Engineer: The target is the periplasmic divalent cation tolerance protein CutA from Cytophagales.

Target sequence: MVLIYVSLQKDAQASDVAELLLKSRLANHINIIHNIECMVYENDQITRSSETILLIKTKALLYKQIEEKLLNLQLQPAPKIFSAPMTQIEADYHDYLLKDTIKV

Starting nanobody, numbered sequentially along the chain: QVQLVESGGGLVQAGGSLRLSCAASGASSILTSYTWFRQAPGKEREFVAAVFVSDGLTTYLPSVKGRFTISRDNAKNTVYLQMSSLKPEDTAVYYCGGAKVPSGSSTTRTSYWGQGTQVTVSS

Predicted starting complex, target first:
Amino acid sequence: MVLIYVSLQKDAQASDVAELLLKSRLANHINIIHNIECMVYENDQITRSSETILLIKTKALLYKQIEEKLLNLQLQPAPKIFSAPMTQIEADYHDYLLKDTIKV
Amino acid sequence: QVQLVESGGGLVQAGGSLRLSCAASGASSILTSYTWFRQAPGKEREFVAAVFVSDGLTTYLPSVKGRFTISRDNAKNTVYLQMSSLKPEDTAVYYCGGAKVPSGSSTTRTSYWGQGTQVTVSS
């Protein structure tokens, strides 16, 4: 199981991107965190912007298919994507997250 | 080489319809997805719609859902954008894009773009 973190620059796209991933059965549970503050150090300045995050909880072997779908949208700017292992998961939640996802 | 050529743009009255075509040629069978983008003068390029080759799933910009339909004709290697209930805000240059899956040991993605077709919606 992995937690996949997806950062989108445009909040308006988040719902439809999440819907695409759910309809593809690549995941059955996605959290959307709207309009988070992003602060970066760039060119000797601190700049502020807004991002929206998808938290996708699914099978580790589905990461590449999710990455492919997201990058193939060719959004500008491109979404920023990484995953982290879920090392411990409560058993009923684990079964819920795997339900109706693509077999690998 | 993959080439993408858009056509079907033009001038239309508000409430009207247009069908855009994107003809894919060359090694287009390597493409795994097709997209439509648009760009109005002084604005950033905006995602409009996508279709995935493997599962036929589509997704849309919220402001065009229910008005625009992306579709693909495998026999003609052509992707369409059927636009209806057009509004002056839809005025833009529309671009067709395609994306290639990395193959073998390659992790490099390649994106392909057409030169665009103008759509103008008069009020």

All structures and binding effects here are computed predictions, not laboratory measurements.

Engineer: In the binder, Thr32 of CDR1 hydrogen-bonds to target Asn72, and Thr35 rests against target Leu73. True or false: T32A/T35L strengthens predicted binding.

Analyst: False; predicted binding gets much weaker, and no reliable pose emerges. Alanine removes a hydroxyl and leucine adds bulk, but their effects can't be separated. The starting design remains the baseline.

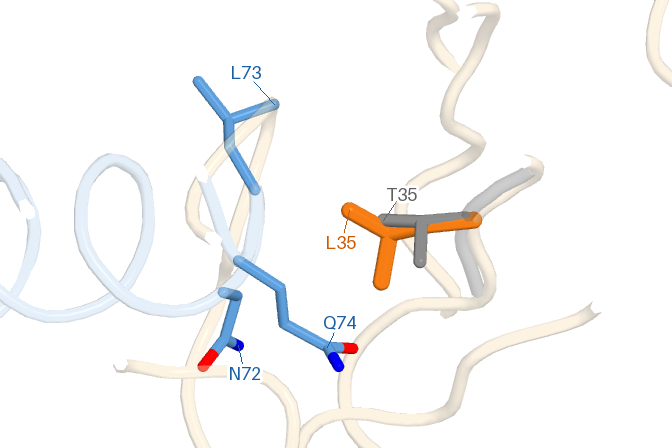
T35L overlaid on the earlier pose near target Asn72, Leu73 and Gln74, with the old side chain gray, the new one orange and target residues blue. Each close-up shows one of several predicted models, with close polar atoms joined by dashes; the text goes by what most predictions agree on, which may be fewer bonds.

Engineer: T32A/S54N again replaces the Asn72 partner, along with CDR2's Ser54, which grazes target Lys69. Does this variant enhance predicted binding?

Analyst: Yes, it enhances predicted binding and becomes the baseline. Ala32 only brushes Asn72, and Asn54 only brushes Lys69, so the contacts don't explain the gain. The Thr32 hydrogen bond does appear dispensable.

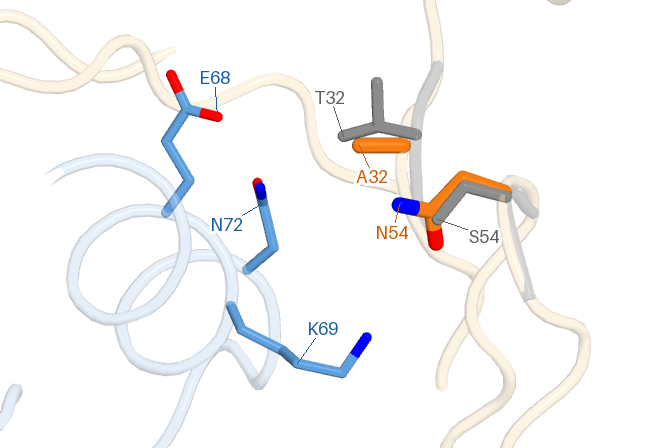
T32A/S54N beside target Glu68, Lys69 and Asn72.

Engineer: Binder Ser33 lies against target Asn72 and hydrogen-bonds to its backbone. Does modelled binding survive S33A intact?

Analyst: Yes, and it is predicted to improve, so S33A joins the baseline. Ala33 keeps the packing without the hydrogen bond. A hydroxyl must give up water to enter an interface, and this one's bond may not have repaid that cost.

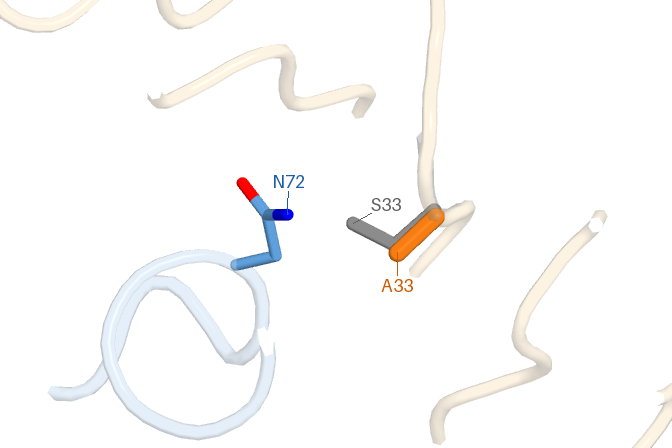
S33A beside target Asn72.

Engineer: Binder Thr35 now hydrogen-bonds to target Gln74 as well as touching Leu73. Would T35L alone be a gain or a loss?

Analyst: Neither one in the prediction, and the baseline stays. Leu35 nestles against both residues without the hydrogen bond, while binder Ala33, Thr59 and Gly98 lose contacts. Added hydrophobic surface may offset those losses. Leucine is tolerated on this baseline, so its bulk is a doubtful explanation for the first variant's result.

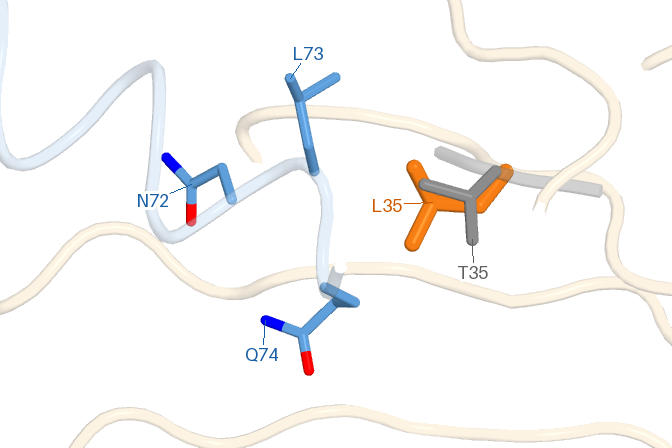
T35L among target Asn72, Leu73 and Gln74.

Engineer: Phe52 in CDR2 sits against target Leu20, Lys69 and Leu73, while Lys100 in CDR3 skims target Asn72. True or false: F52A/K100R strengthens predicted binding.

Analyst: False; predicted binding falls sharply, with no dependable pose. Alanine would uncover a greasy patch formed by two leucines and the lysine's carbon chain. That is the likelier cause, though K100R isn't ruled out.

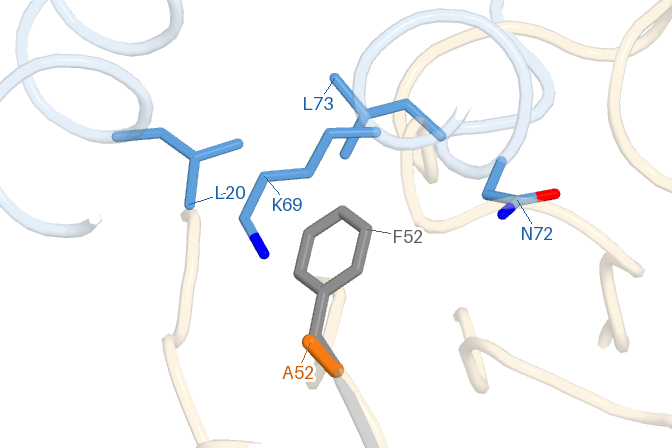
F52A overlaid on the earlier pose near target Leu20, Lys69, Asn72 and Leu73.

Engineer: In CDR3, Gly97 just reaches target Gln74, and Ser103 touches target Lys64 and hydrogen-bonds to Glu67. Does G97L/S103Q enhance modelled binding?

Analyst: No, it reduces modelled binding. Leu97 meets Gln74 and binder Arg45 reaches target Gln76, but Gln103 has no lasting contact. Binder Thr35 and Gly98 lose their hydrogen bonds to Gln74, and Val101 leaves target Leu71. The new packing seems a poor trade for those interactions.

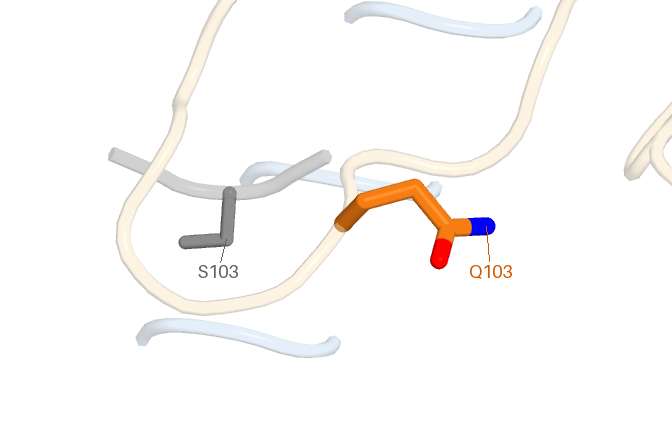
S103Q with the old binder overlaid on the new pose, and no target residue close enough to draw.

Engineer: G97H/P102Y replaces that same glycine near Gln74, plus binder Pro102, which has no persistent target contact. Does predicted binding survive intact?

Analyst: No, it is predicted to weaken. His97 leans on Gln74, Tyr102 grazes target Glu68, and binder Ser103 gains contacts with Glu67 and Glu68. However, binder Thr35 loses Leu73 and Gln74, and Thr59 loses Leu20. Both bulky replacements of Gly97 coincide with Thr35 losing its hydrogen bond, which suggests crowding, though neither comes alone.

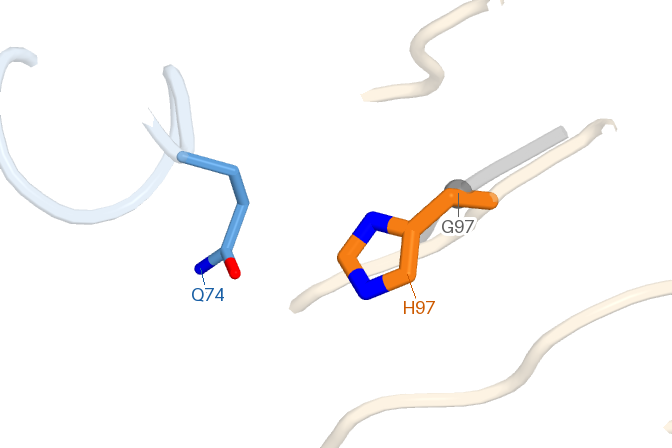
G97H beside target Gln74.

Engineer: Binder Phe52 covers the Leu20, Lys69 and Leu73 patch, and the backbone of binder Gly104 hydrogen-bonds to target Glu67. Would F52I/G104D be a gain or a loss?

Analyst: A large predicted loss, with no trustworthy pose. Isoleucine is hydrophobic but lacks the ring's flat face, and aspartate would bring negative charge toward a glutamate. Either could be responsible.

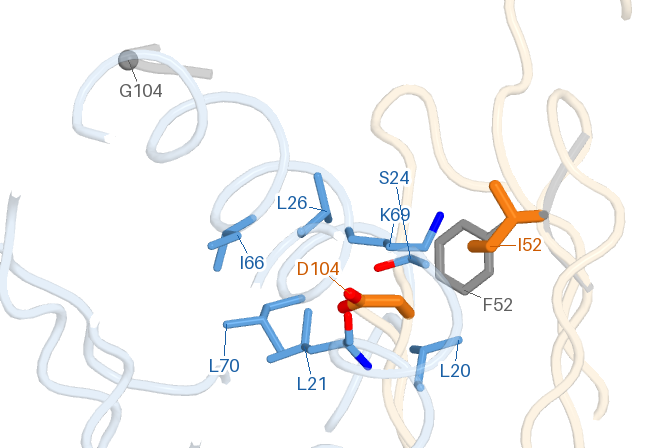
F52I/G104D overlaid on the earlier pose, with target residues including Leu20, Ser24 and Lys69.

Engineer: S28T/F52L puts leucine on that patch and changes CDR1's Ser28, which makes no regular target contact. True or false: it strengthens predicted binding.

Analyst: False; predicted binding is far weaker, and the pose is uncertain. S28T is a mild change at a noncontacting position, so suspicion falls on F52L. Hydrophobicity alone seems insufficient there.

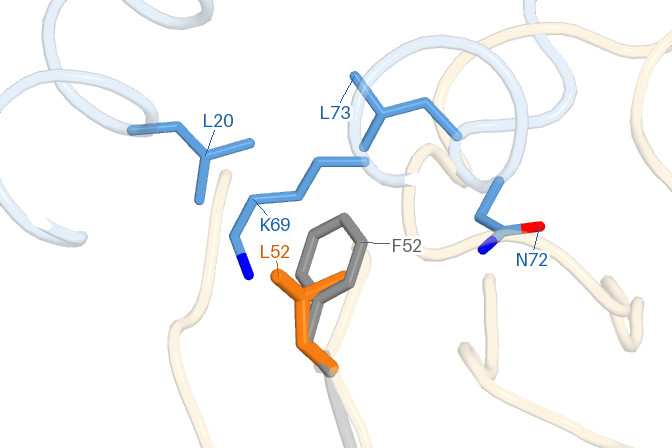
F52L overlaid on the earlier pose near target Leu20, Lys69, Asn72 and Leu73.

Engineer: Binder Thr35 engages target Leu73 and Gln74, and Tyr112 in CDR3 lightly touches Gln74. Does T35S/Y112V enhance computed binding?

Analyst: No, computed binding is essentially unaltered, so neither change is kept. Ser35 only skims Gln74, Val112 has no stable contact, and binder Arg109 leaves target Leu71. Binder Ser111 gains a hydrogen bond to Gln74, which may compensate. Position 35 looks fairly forgiving.

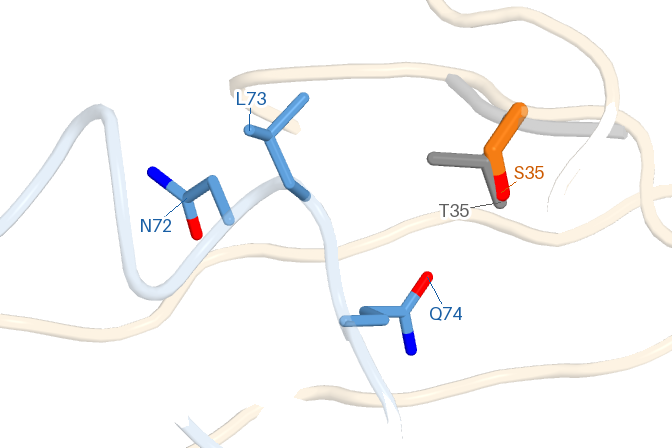
T35S near target Asn72, Leu73 and Gln74.

Engineer: Does predicted binding survive S103G intact? That is the binder serine touching target Lys64 and hydrogen-bonding to Glu67.

Analyst: No, it is predicted to weaken greatly. Gly103 holds no lasting contact, and binder Val101 loses target Leu71 and Asn72, including a backbone hydrogen bond. This single change suggests that the serine anchors its stretch of CDR3. Glycine removes the hydroxyl and may also loosen the loop.

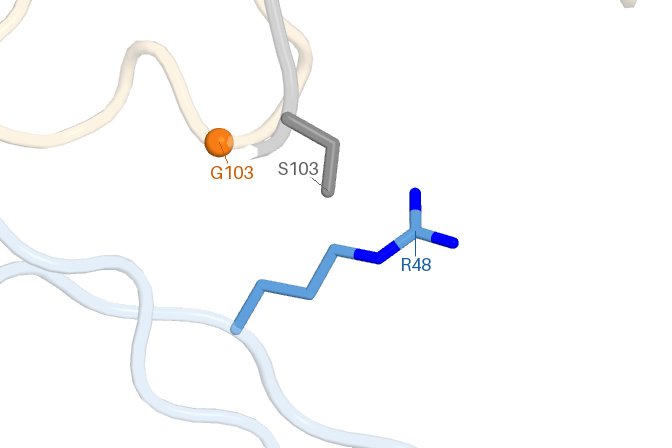
S103G with the old binder overlaid on the new pose and target Arg48 drawn.

Engineer: F52Y/G98E changes the binder's ring on Leu20, Lys69 and Leu73, and Gly98, whose backbone hydrogen-bonds to target Gln74. Gain or loss?

Analyst: A steep loss in the prediction, which yields no credible pose. Tyrosine keeps the ring but may push a hydroxyl into a hydrophobic spot, while glutamate could crowd the backbone's approach to Gln74. The pair leaves tyrosine's own effect unresolved.

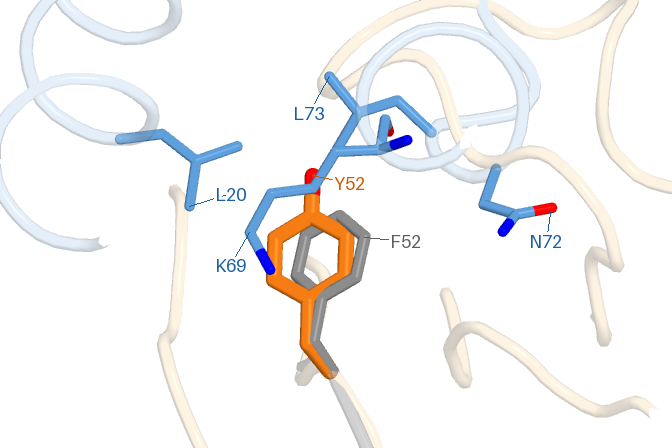
F52Y overlaid on the earlier pose near target Leu20, Lys69, Asn72 and Leu73.

Engineer: F52E/S111A puts an acid on the same patch and replaces binder Ser111, which has only glancing contact with target Gln74. True or false: it strengthens modelled binding.

Analyst: False; modelled binding gets much weaker, without a settled pose. Glutamate could in principle pair with Lys69, but it would place charge against two leucines. Every Phe52 replacement so far fares very poorly, which points to the ring even though each has a companion change.

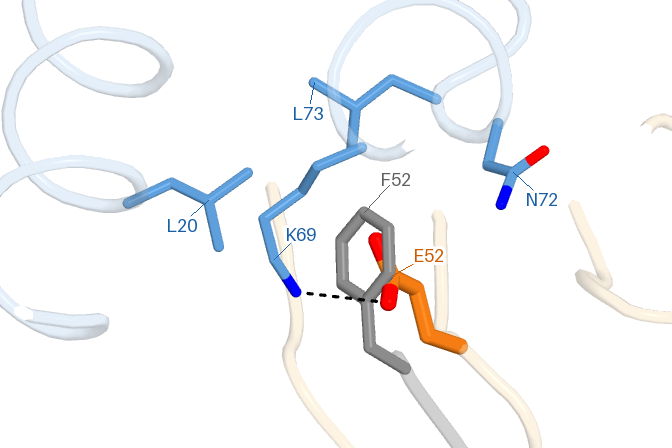
F52E with target Leu20, Lys69, Asn72 and Leu73.

Engineer: Binder Ser103 and the Gly104 backbone both hydrogen-bond to target Glu67, and the serine also touches Lys64. Does S103K/G104L enhance predicted binding?

Analyst: No, it greatly reduces predicted binding. Lys103 merely brushes target Glu68, Leu104 has no steady partner, and binder Val101 loses Leu71 and Asn72, although Ser111 gains a hydrogen bond to Gln74. Lysine might seem suited to an acidic surface, but this turn appears to need a small, precisely placed hydrogen-bond donor.

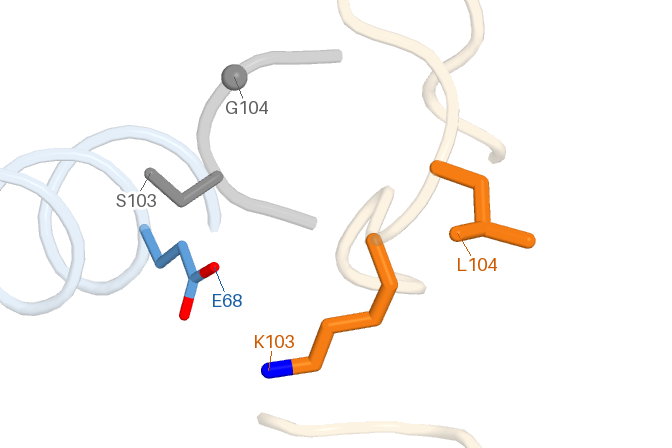
S103K/G104L near target Glu68, with the old binder overlaid on the new pose.

Engineer: Ala99 in CDR3 rests on target Asn72 and Gln74. Does computed binding survive A99V intact?

Analyst: Yes, computed binding is about the same, and the baseline keeps alanine. Val99 touches the same pair. Binder Arg109 and Ser111 gain hydrogen bonds to Asn72 and Gln74 respectively, while Val101 loses Leu71 and Asn72. The loop seems to accommodate the bulk by trading contacts.

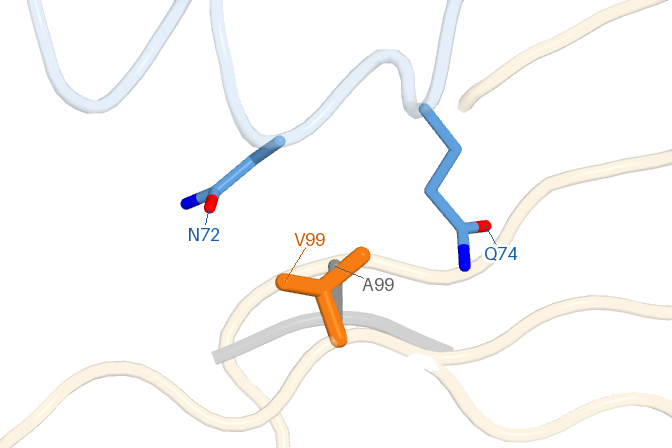
A99V beside target Asn72 and Gln74.

Engineer: Binder Val101 lies against target Leu71 and Asn72, with a backbone hydrogen bond to the latter, while Pro102 has no consistent contact. Would V101Y/P102R be a gain or a loss?

Analyst: A predicted gain, and it becomes the baseline. Tyr101 keeps the backbone bond, spreads across target Glu67, Glu68 and Leu71, and hydrogen-bonds to Glu67. Arg102 just grazes Glu68, and binder Thr107 replaces Arg109 on Leu71. Tyrosine's ring and hydroxyl plausibly suit this partly greasy, partly acidic surface. Arginine's charge may help too, so neither gets sole credit.

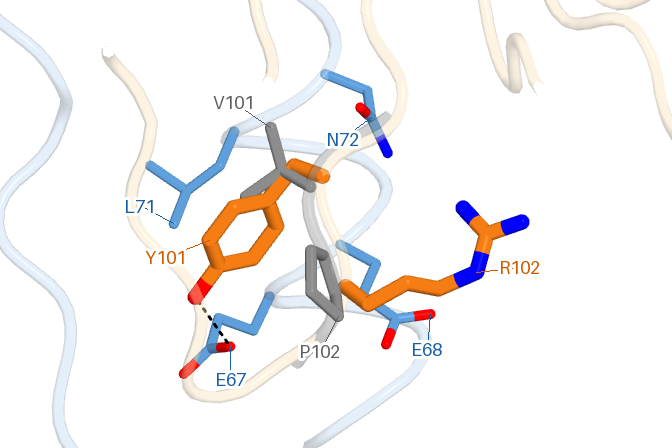
V101Y/P102R with target Glu67, Glu68, Leu71 and Asn72.

Engineer: Binder Gly104 now only skims target Glu67, and Thr107 sits on Leu71. True or false: G104H/T107Y strengthens predicted binding.

Analyst: False; predicted binding drops heavily, and no convincing pose forms. Two added rings may overcrowd the loop, or it may need glycine's backbone freedom. All the Gly104 replacements fare very poorly, but none is isolated.

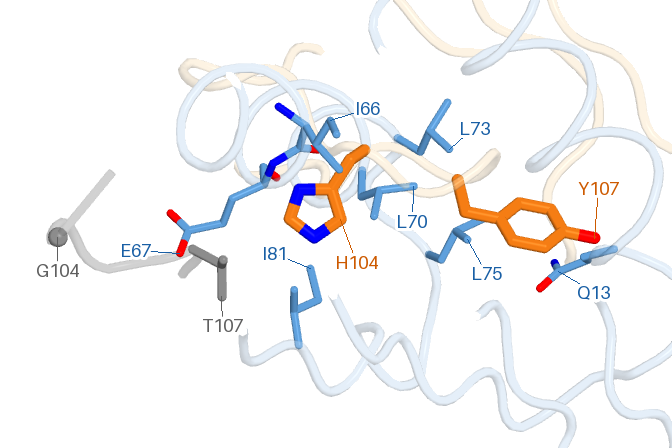
G104H/T107Y overlaid on the earlier pose, with target residues including Glu67, Leu70 and Leu73.

Engineer: Which design comes out best overall?

Analyst: The one carrying T32A/S33A/S54N/V101Y/P102R. It is predicted to bind far better than the start, with a confidently modelled interface.

Final sequence: QVQLVESGGGLVQAGGSLRLSCAASGASSILAAYTWFRQAPGKEREFVAAVFVNDGLTTYLPSVKGRFTISRDNAKNTVYLQMSSLKPEDTAVYYCGGAKYRSGSSTTRTSYWGQGTQVTVSS

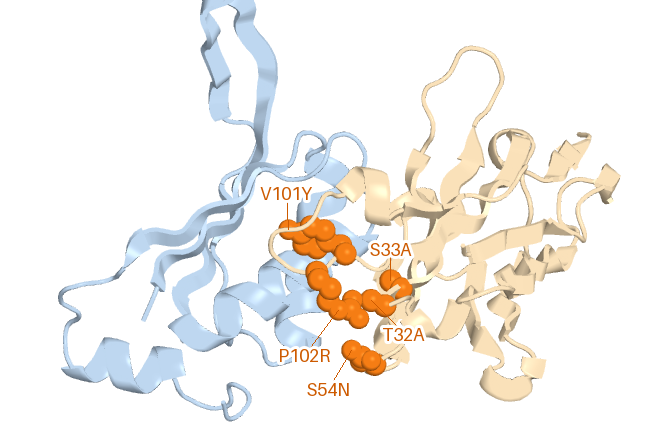
The whole final complex, with the target pale blue, the binder pale orange and side chains that differ from the start as orange spheres.

Engineer: What does this target want from a binder?

Analyst: The predictions favor phenylalanine at binder position 52, over target Leu20, Lys69 and Leu73. Around it, binder Phe47 covers Leu73 and Leu75, and Leu57 meets Leu20, Lys23 and Ser24. Binder Asp55 forms a salt bridge with Lys69, and binder Lys65 with Asp16 and Glu19. Those supporting positions are never varied, so their importance is inferred from contacts.

At target Glu67 and Glu68, the predictions favor the small hydroxyl of Ser103, the flexibility of Gly104, and Tyr101 paired with Arg102. Near target Asn72, alanine suits position 33 and suffices at 32. Target Gln74 takes hydrogen bonds from binder Thr35, Ser111 and the Gly98 backbone, with Phe37 and Trp113 alongside, and positions 35 and 99 tolerate modest changes in size.

They argue against replacing Ser103 and, from paired changes, against replacing Phe52 or adding side chains at Gly97, Gly98 or Gly104. Extra bulk appears worthwhile only where it adds contacts while leaving those anchors in place.